Substitutions in a nanobody against an AraC family regulator

The target, an AraC family transcriptional regulator from Lachnospiraceae (possibly just one domain of it): MIGWNEGVTNAISYIEENLDKELDIKDIADKAYVSAFYFQKIFHVLCEFTVGEYIRNRRLTLAAEKLASTDARVIDVALKYGYDAPDSFGRGF

The starting binder, a nanobody: QVQLQESGGGLVQAGGSLRLSCAASGSIISKNLVTWYRQAPGKQREWVATMLKSGVIAYASSVEGRFTLSRDNAKNTVYLQMNSLKPEDTAVYYCNLFAKRGFYWGQGTQVTVSS

Co-folded model of the target and the binder:
């Protein structure tokens, strides 16, 4: 009786609560009670973003707020939120 | 260019209600994810609620049961109905739109809940 919508809302809540930590697609999909493969397909259909795109854009927002409110270095914030290189992070601003 | 404007903030007593609005330029509210965030002084921006393109809504546990997200596609506006307000709900509330080309933010609207 749990609808697909409820599963997606559980997954979004989990992502939002763990953005500053490692996020594994398997753990995210478990919140929706489906396989990682199936979850990624359904998430893309409902949101027109991949799960990865969603997470990346959310992390970019948090990183931008951190930089605007503190004297943190770009490299330190980029590494905290899982960016591969400062160049990728810098372009997101 | 997408422009978002929040409104409806103000000063309210604990237990009271407010309705926030997020109006967008163009007919984009129904075509994208719309999220409310809030930021209290000295804290990071906190997720409040997201409306998916389908109309499905996810709420943060701290507001579930008290806040209700809705949209009016004809007015290209999303509403956040906030009931049973508490002092810890005091924050600047921001509307965000997830579009394929990026995130769009409004300027924020202040909500202050006095005890």
């Amino acid at each position: 009786m749990i609808g697909w919508n409820e599963g997606v809302t559980n997954a979004i809540s989990y992502i939002e609560e763990n953005l500053d930590k490692e996020l594994d697609i398997k753990d995210i999909a478990d919140k929706a009670y489906v396989s990682a493969f199936y979850f990624q397909k359904i998430f893309h259909v409902l949101c027109e973003f991949t799960v990865g795109e969603y997470i990346r854009n959310r992390r970019l927002t948090l990183a931008a707020e951190k930089l605007a409110s503190t004297d943190a270095r770009v490299i330190d914030v980029a590494l905290k939120y899982g960016y591969d290189a400062p160049d990728s992070f810098g372009r997101g601003f | 260019q997408v422009q978002l404007q929040e409104s409806g903030g103000g000063l309210v007593q604990a237990g009271g209600s407010l309705r926030l609005s997020c109006a967008a330029s163009g007919s984009i509210i129904s075509k994208n994810l719309v999220t409310w965030y809030r930021q209290a002084p000295g804290k990071q921006r906190e997720w409040v609620a997201t409306m998916l393109k389908s109309g499905v809504i996810a709420y943060a546990s701290s507001v579930e049961g008290r806040f209700t997200l809705s949209r009016d596609n004809a007015k290209n506006t999303v509403y956040l109905q906030m009931n049973s307000l508490k002092p810890e709900d005091t924050a600047v509330y921001y509307c965000n739109l997830f579009a394929k080309r990026g995130f769009y933010w409004g300027q924020g609207t202040q909500v202050t809940v006095s005890s």

The site spans a helical stretch of the target from Asn5 to Glu16, a loop from Cys47 to Phe49, and a helix bearing Asn57, Arg58, Thr61 and Glu65. The nanobody meets it with its CDR loops and several framework residues. Numbering is sequential along each chain and follows no antibody scheme. Every structure and outcome here is computed by a prediction model, and none is measured.

1. Q: The binder's Ala99, in CDR3, only grazes the target's Phe49. Up, down, or flat: predicted binding after A99Y? A: Flat. The tyrosine finds no lasting contact, and the binder's Phe98 stops packing on the target's Arg58. A large ring seems to add little without a surface to rest on. The starting design remains the running best.

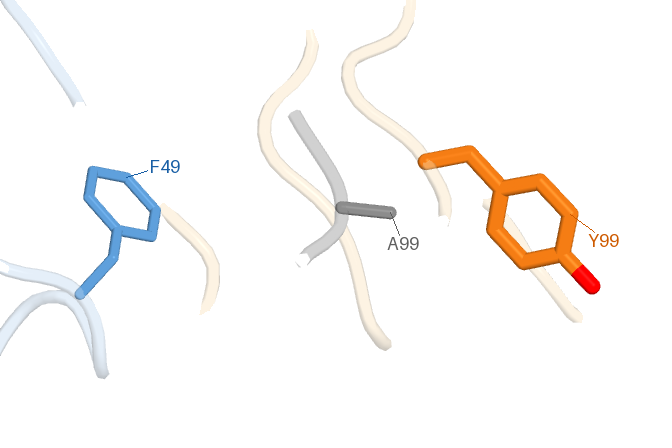
A99Y near the target's Phe49, with the old side chain gray, the new one orange and target residues blue. Each close-up shows one of several predicted models, with close polar atoms joined by dashes; the discussion ignores those that don't recur across predictions.

2. Q: The binder's Phe98, in CDR3, lies against the target's Asn57 and Arg58. Suppose F98L is introduced: what happens to predicted binding? A: It improves greatly, and this becomes the running best. Leucine packs on the target's Phe49 and Asn57. Arg58 loses its packing with the binder's Tyr37 but gains hydrogen bonds to the binder's Thr35 and Asn96, while the binder's Lys100 bonds to the backbone of the target's Glu48. Removing the ring probably lets Arg58 settle among polar partners.

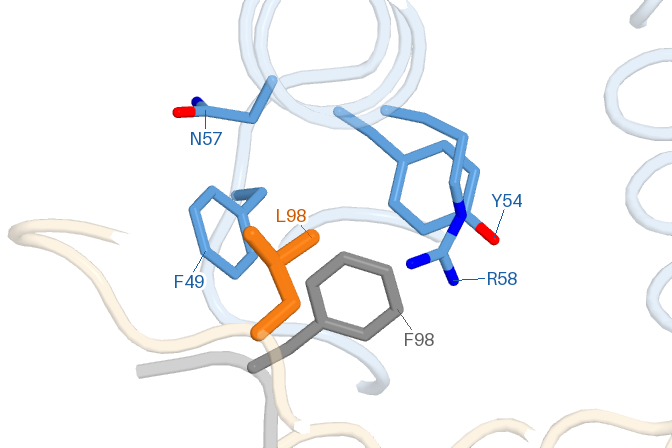
F98L with the target's Phe49, Tyr54, Asn57 and Arg58.

3. Q: The binder's Tyr59, in CDR2, brushes the target's Ser13. Is predicted binding diminished in the Y59D variant? A: No, it is about the same. The backbone of Asp59 hydrogen-bonds to Ser13, and the binder's Trp47 and Ser61 reach the target's Glu17. None of this involves the new side chain, which suggests it matters little here. The running best stands.

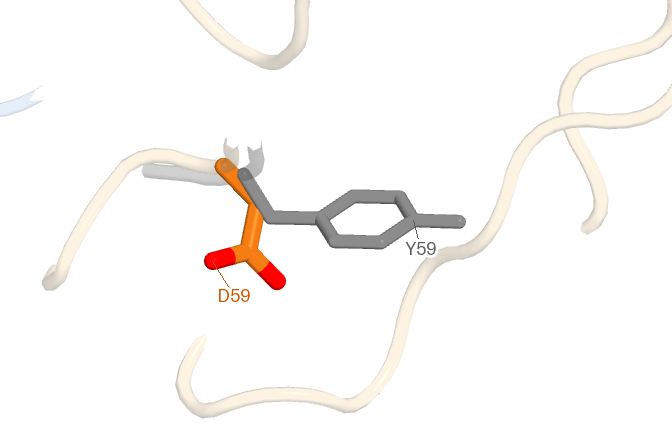
Y59D, with no target residue close enough to be drawn.

4. Q: The binder's Val56, in CDR2, sits at the fringe of the target's Asn5 and Thr9. Does V56I gain or lose predicted affinity? A: Neither. Isoleucine packs on the target's Asn5 and Leu46, but an extra methylene at the rim probably buries too little to matter. Valine stays.

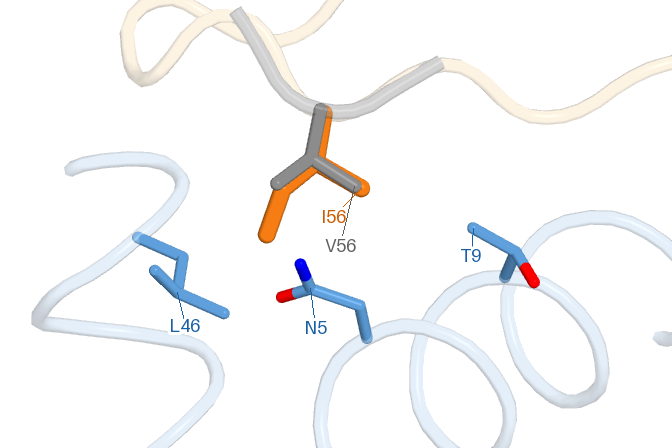
V56I with the target's Asn5, Thr9 and Leu46.

5. Q: The binder's Thr50, in CDR2, lightly touches the target's Glu16, Tyr54 and Arg58. For predicted binding, is T50F an upgrade or a downgrade? A: A large downgrade. The nanobody adopts a different pose, with the ring against the target's Trp4 and Leu46. The original polar spot probably cannot house a bulky, nonpolar group. Threonine stays.

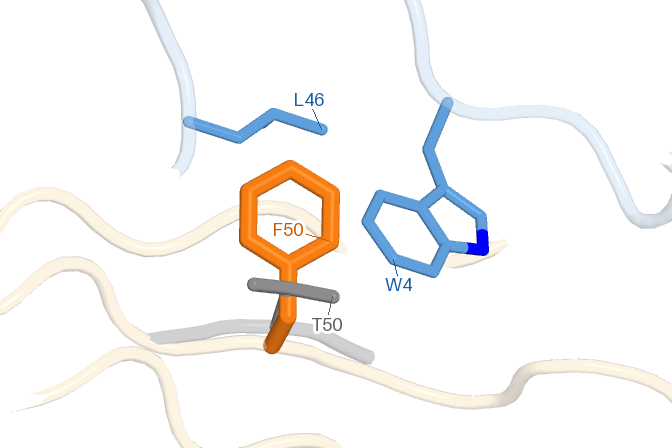
T50F with the target's Trp4 and Leu46, the old binder laid onto the variant's pose.

6. Q: The binder's Leu52, in CDR2, rests on the target's Ile12, Leu46 and Cys47. Were the binder to carry L52F, how would it fare against the running best? A: It is predicted to be on par. The ring keeps those partners and adds the target's Phe43 and Tyr54, while the binder's Trp105 loses a hydrogen bond to the backbone of the target's Thr61. This hydrophobic patch seems to accept phenylalanine without rewarding it, and leucine stays.

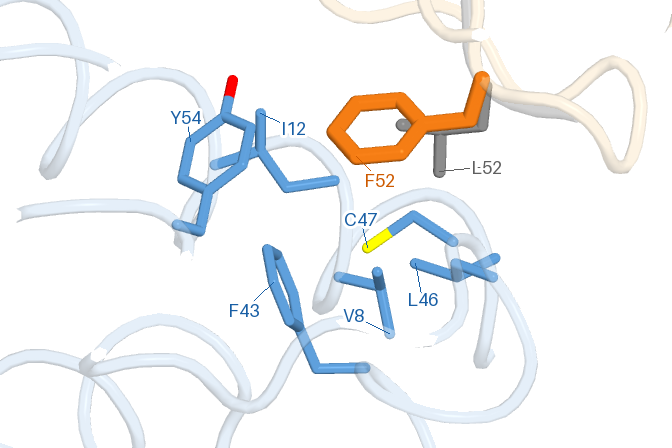
L52F among the target's Val8, Ile12, Phe43, Leu46, Cys47 and Tyr54.

7. Q: The binder's Lys53, in CDR2, packs against the target's Glu48 and forms a salt bridge with it. Up, down, or flat: predicted binding after K53A? A: Flat. The bridge disappears, and alanine merely skims the target's Leu46. Salt bridges exposed to water are often worth little, and that may be so here. The running best is unchanged.

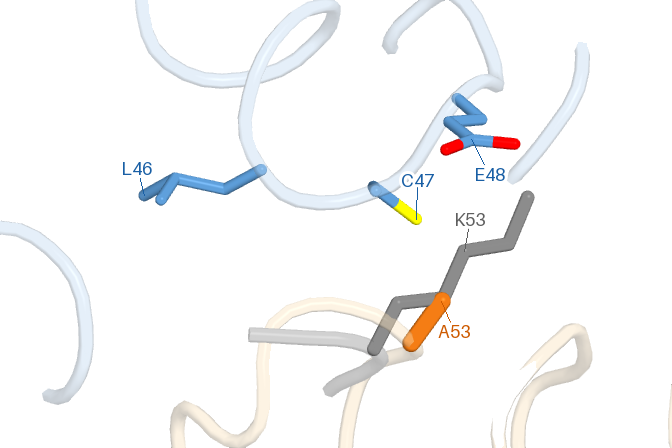
K53A beside the target's Leu46, Cys47 and Glu48.

8. Q: The binder's Lys53 is therefore still paired with the target's Glu48. Suppose K53S is introduced: what is binding expected to do? A: It improves, giving a new running best. Serine hydrogen-bonds to the backbone of the target's Leu46, and the binder's Ser54 now bonds there through both its backbone and its side chain. Since alanine brings no gain, the benefit probably comes from the hydroxyl, which helps fasten CDR2 to the end of a target helix.

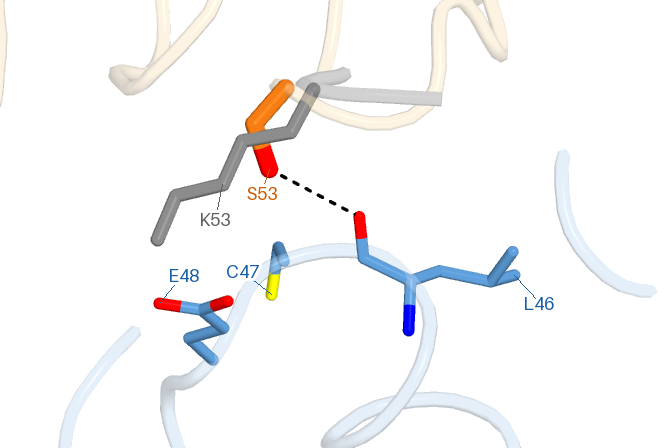
K53S beside the target's Leu46, Cys47 and Glu48.

9. Q: The binder's Thr50 still makes only faint contact with the target's Glu16, Tyr54 and Arg58. Is predicted binding diminished in the T50P variant? A: Yes, severely, and the model cannot place the binder with confidence. Proline lacks a hydroxyl and a backbone NH, and may distort the strand. Together with round 5, this suggests that a small polar residue suits the position. Threonine is kept.

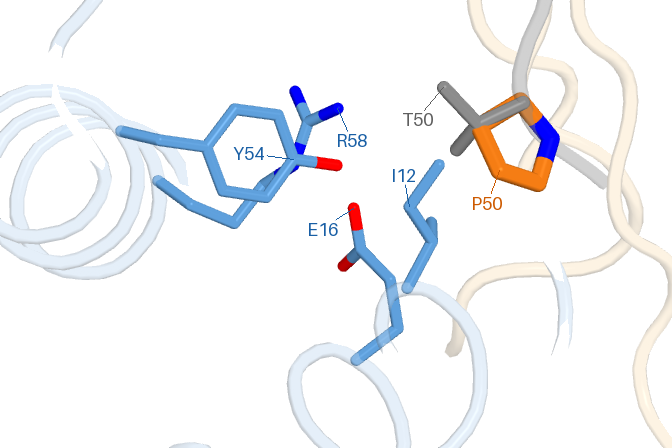
T50P laid onto the earlier design's pose, with the target's Ile12, Glu16, Tyr54 and Arg58.

10. Q: The binder's Phe103, in CDR3, covers the target's Leu60, Thr61 and Ala64. Does F103I gain or lose predicted affinity? A: It loses affinity. Isoleucine holds Leu60 and Thr61 but trades Ala64 for the target's Asn57. Its branched shape may fit this helix face less well than the ring, which is retained.

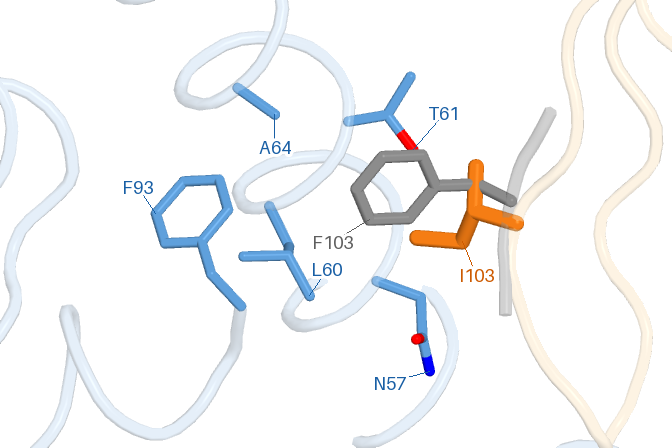
F103I with the target's Asn57, Leu60, Thr61, Ala64 and Phe93.

11. Q: The binder's Leu52 sits on the target's Ile12, Leu46 and Cys47. For predicted binding, is L52Y an upgrade or a downgrade? A: A steep downgrade. Tyrosine packs on the target's Ile12, Cys47 and Tyr54 and hydrogen-bonds to the last, but leaves Leu46. Phenylalanine is tolerated in round 6, albeit before K53S, so the hydroxyl is the likely cause: burying it may cost more than its bond repays. Leucine stays.

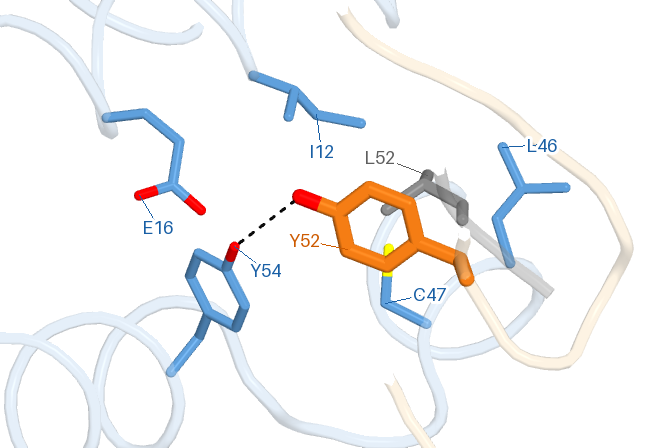
L52Y among the target's Ile12, Glu16, Leu46, Cys47 and Tyr54.

12. Q: The binder's Asn96, at the base of CDR3, is in light contact with the target's Arg58 and Thr61. Were the binder to carry N96K, how would it fare against the running best? A: Far worse in the prediction, with no reliable placement on the target. A long, positive side chain would probably crowd and repel Arg58, whereas asparagine can accept a hydrogen bond from it. The substitution is dropped.

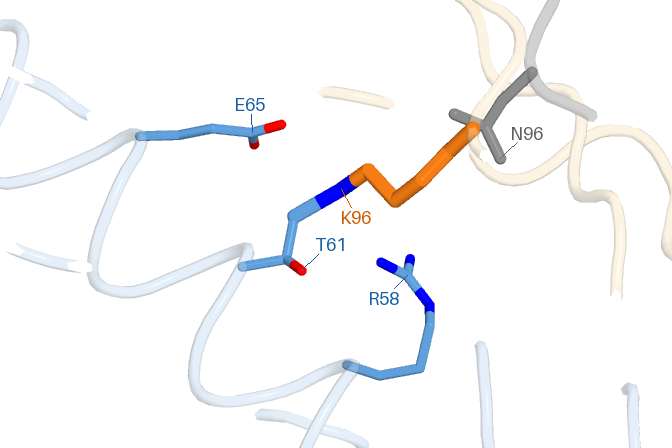
N96K with the target's Arg58, Thr61 and Glu65.

13. Q: The binder's Leu33, in CDR1, nestles against the target's Cys47, Phe49 and Tyr54. Up, down, or flat: predicted binding after L33I? A: Up, and this is the new running best. Isoleucine keeps the same partners, while the binder's Thr35 now packs on the target's Arg58 and the binder's Leu98 on the target's Tyr54. Branching nearer the backbone suits a strand and may help these neighbours fit more closely.

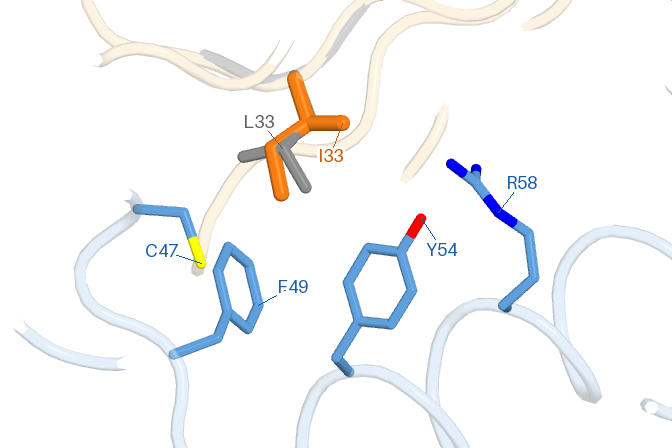
L33I with the target's Cys47, Phe49, Tyr54 and Arg58.

14. Q: The binder's Phe103 still spans the target's Leu60, Thr61 and Ala64. Suppose F103L is introduced: what happens to predicted binding? A: It weakens sharply. Leucine retains only Thr61. Despite new hydrogen bonds elsewhere, the binder's Arg45 loses its salt bridge to the target's Glu65, and packing on the target's Arg58 and Leu62 is lost. A poor fit here may shift the binder along the helix. Phenylalanine stays.

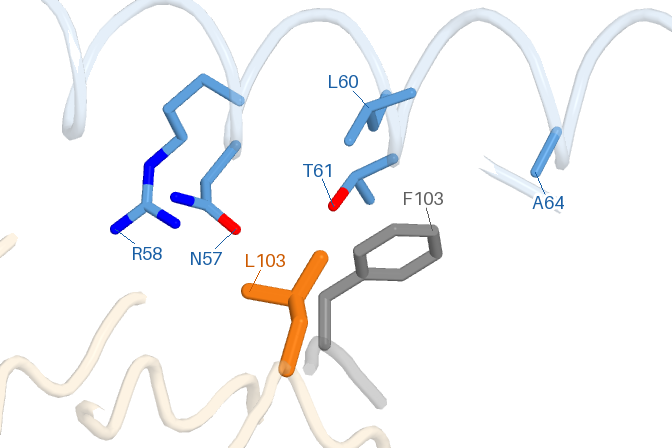
F103L with the target's Asn57, Arg58, Leu60, Thr61 and Ala64.

15. Q: The binder's Ser54, in CDR2, packs on the target's Leu46 and bonds to its backbone through both main chain and hydroxyl. Is predicted binding diminished in the S54Y variant? A: Yes. Tyrosine keeps the main-chain bond and the packing, and also touches and hydrogen-bonds to the target's Glu48. That apparently cannot replace serine's short side-chain link to the Leu46 backbone, so serine stays.

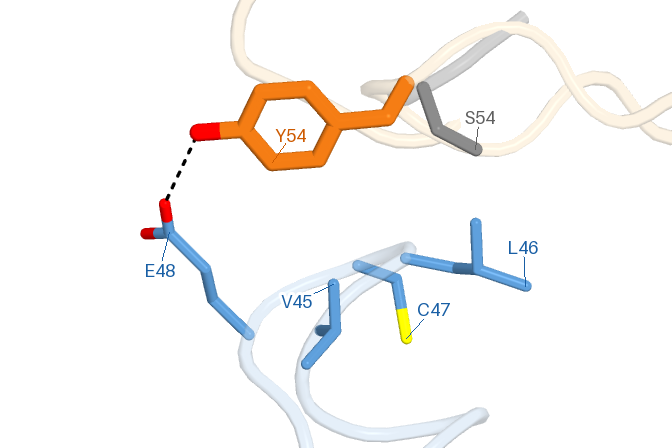
S54Y beside the target's Val45, Leu46, Cys47 and Glu48.

16. Q: The binder's Ser54 thus keeps its hydrogen bonds to the target's Leu46. Does S54F gain or lose predicted affinity? A: It loses affinity. The ring packs on the target's Val45 and Leu46, but the hydrogen bonds are gone. Both aromatic variants suggest that a hydroxyl close to the backbone matters more than added surface. The running best stands.

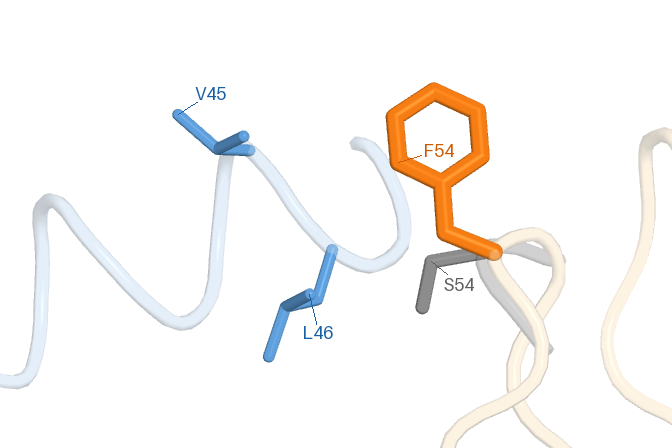
S54F beside the target's Val45 and Leu46.

17. Q: The binder's Ala58, in CDR2, is tucked against the target's Thr9 and Ile12. For predicted binding, is A58L an upgrade or a downgrade? A: A major downgrade, and no trustworthy pose emerges. The target helix probably passes so close that a methyl group fills the gap and leucine would force the surfaces apart. Alanine stays.

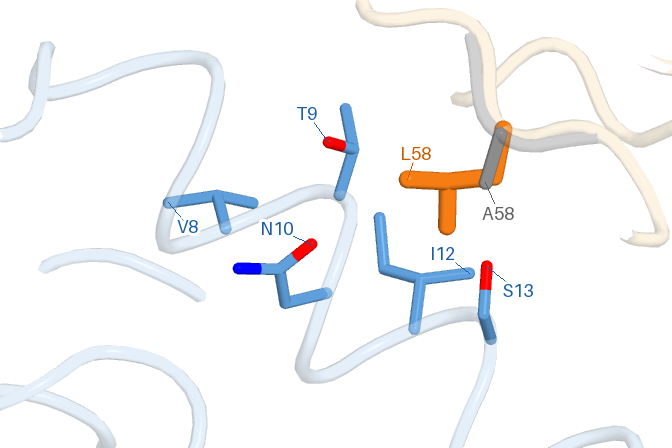
A58L laid onto the earlier design's pose, with the target's Val8, Thr9, Asn10, Ile12 and Ser13.

18. Q: The binder's Phe103 continues to lie across the target's Leu60, Thr61 and Ala64. Were the binder to carry F103S, how would it fare against the running best? A: It is predicted to be on par. Serine touches Thr61 and hydrogen-bonds to it, perhaps offsetting the lost packing in a way isoleucine and leucine cannot. The ring is thus not essential, though the contacts do not fully explain this pattern. The running best keeps phenylalanine.

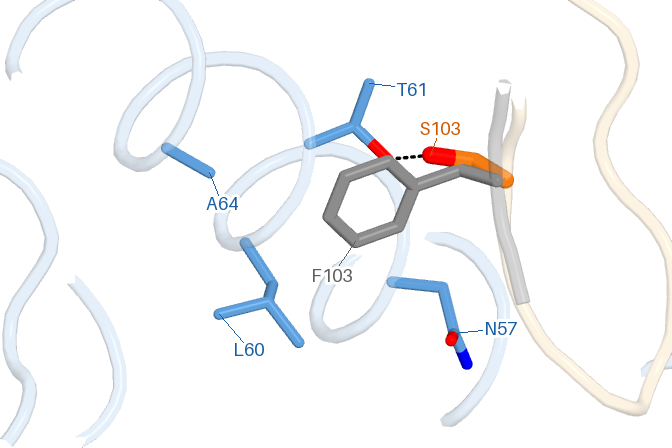
F103S with the target's Asn57, Leu60, Thr61 and Ala64.

19. Q: The binder's Leu52 now packs on the target's Ile12 and Cys47. Up, down, or flat: predicted binding after L52I? A: Down. Isoleucine adds the target's Leu46, but the binder's Val56 loses that residue and the binder's Leu98 loses the target's Tyr54. Branching near the backbone, which leucine and phenylalanine both lack, may unsettle the surrounding packing. Leucine stays.

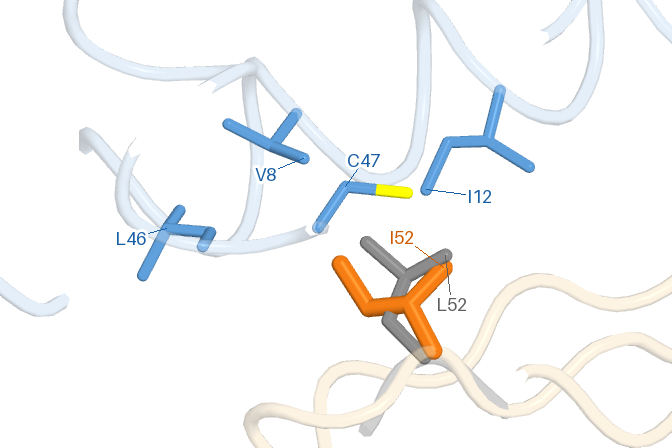
L52I among the target's Val8, Ile12, Leu46 and Cys47.

The best design overall carries L33I + K53S + F98L: QVQLQESGGGLVQAGGSLRLSCAASGSIISKNIVTWYRQAPGKQREWVATMLSSGVIAYASSVEGRFTLSRDNAKNTVYLQMNSLKPEDTAVYYCNLLAKRGFYWGQGTQVTVSS

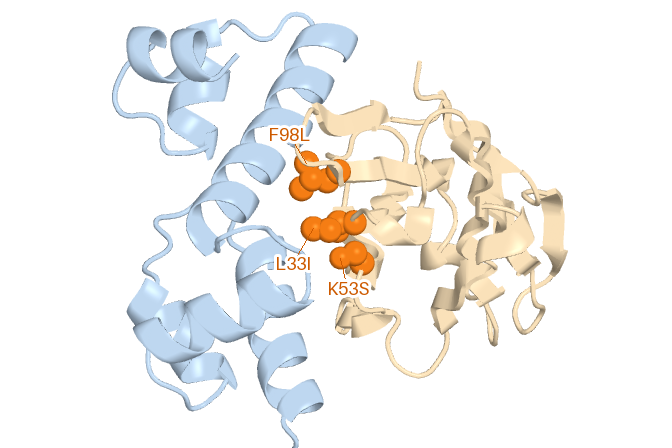
The whole final complex, with the target pale blue, the binder pale orange and the side chains that differ from the start as orange spheres.

This design is predicted to bind far better than the start, and its interface is modelled with confidence. So what does this target want?

On the target's hydrophobic patch of Ile12, Cys47, Phe49 and Tyr54, the predictions favor aliphatic side chains of particular shapes: isoleucine at binder position 33 and leucine at 52 and 98. Phenylalanine is tolerated at 52, but tyrosine and isoleucine are best avoided there.

They also favor short polar residues. The binder's Ser53 and Ser54 hold the backbone of the target's Leu46, which appears more useful than a salt bridge or an aromatic contact with its Glu48. The target's Arg58 takes hydrogen bonds from the binder's Thr35, Tyr37 and Asn96, and its Glu16 from the binder's Thr50. Avoid lysine at binder position 96, phenylalanine or proline at 50, and aromatic rings at 54.

Finally, they favor keeping alanine at binder position 58, close against the target's Thr9 and Ile12, and phenylalanine or serine at 103, over the target's Thr61, in preference to leucine or isoleucine. The binder's Arg45, Trp47, Lys100 and Trp105 also carry the modelled interface, though no round varies them, while the substitutions tried at 56, 59 and 99 make little predicted difference.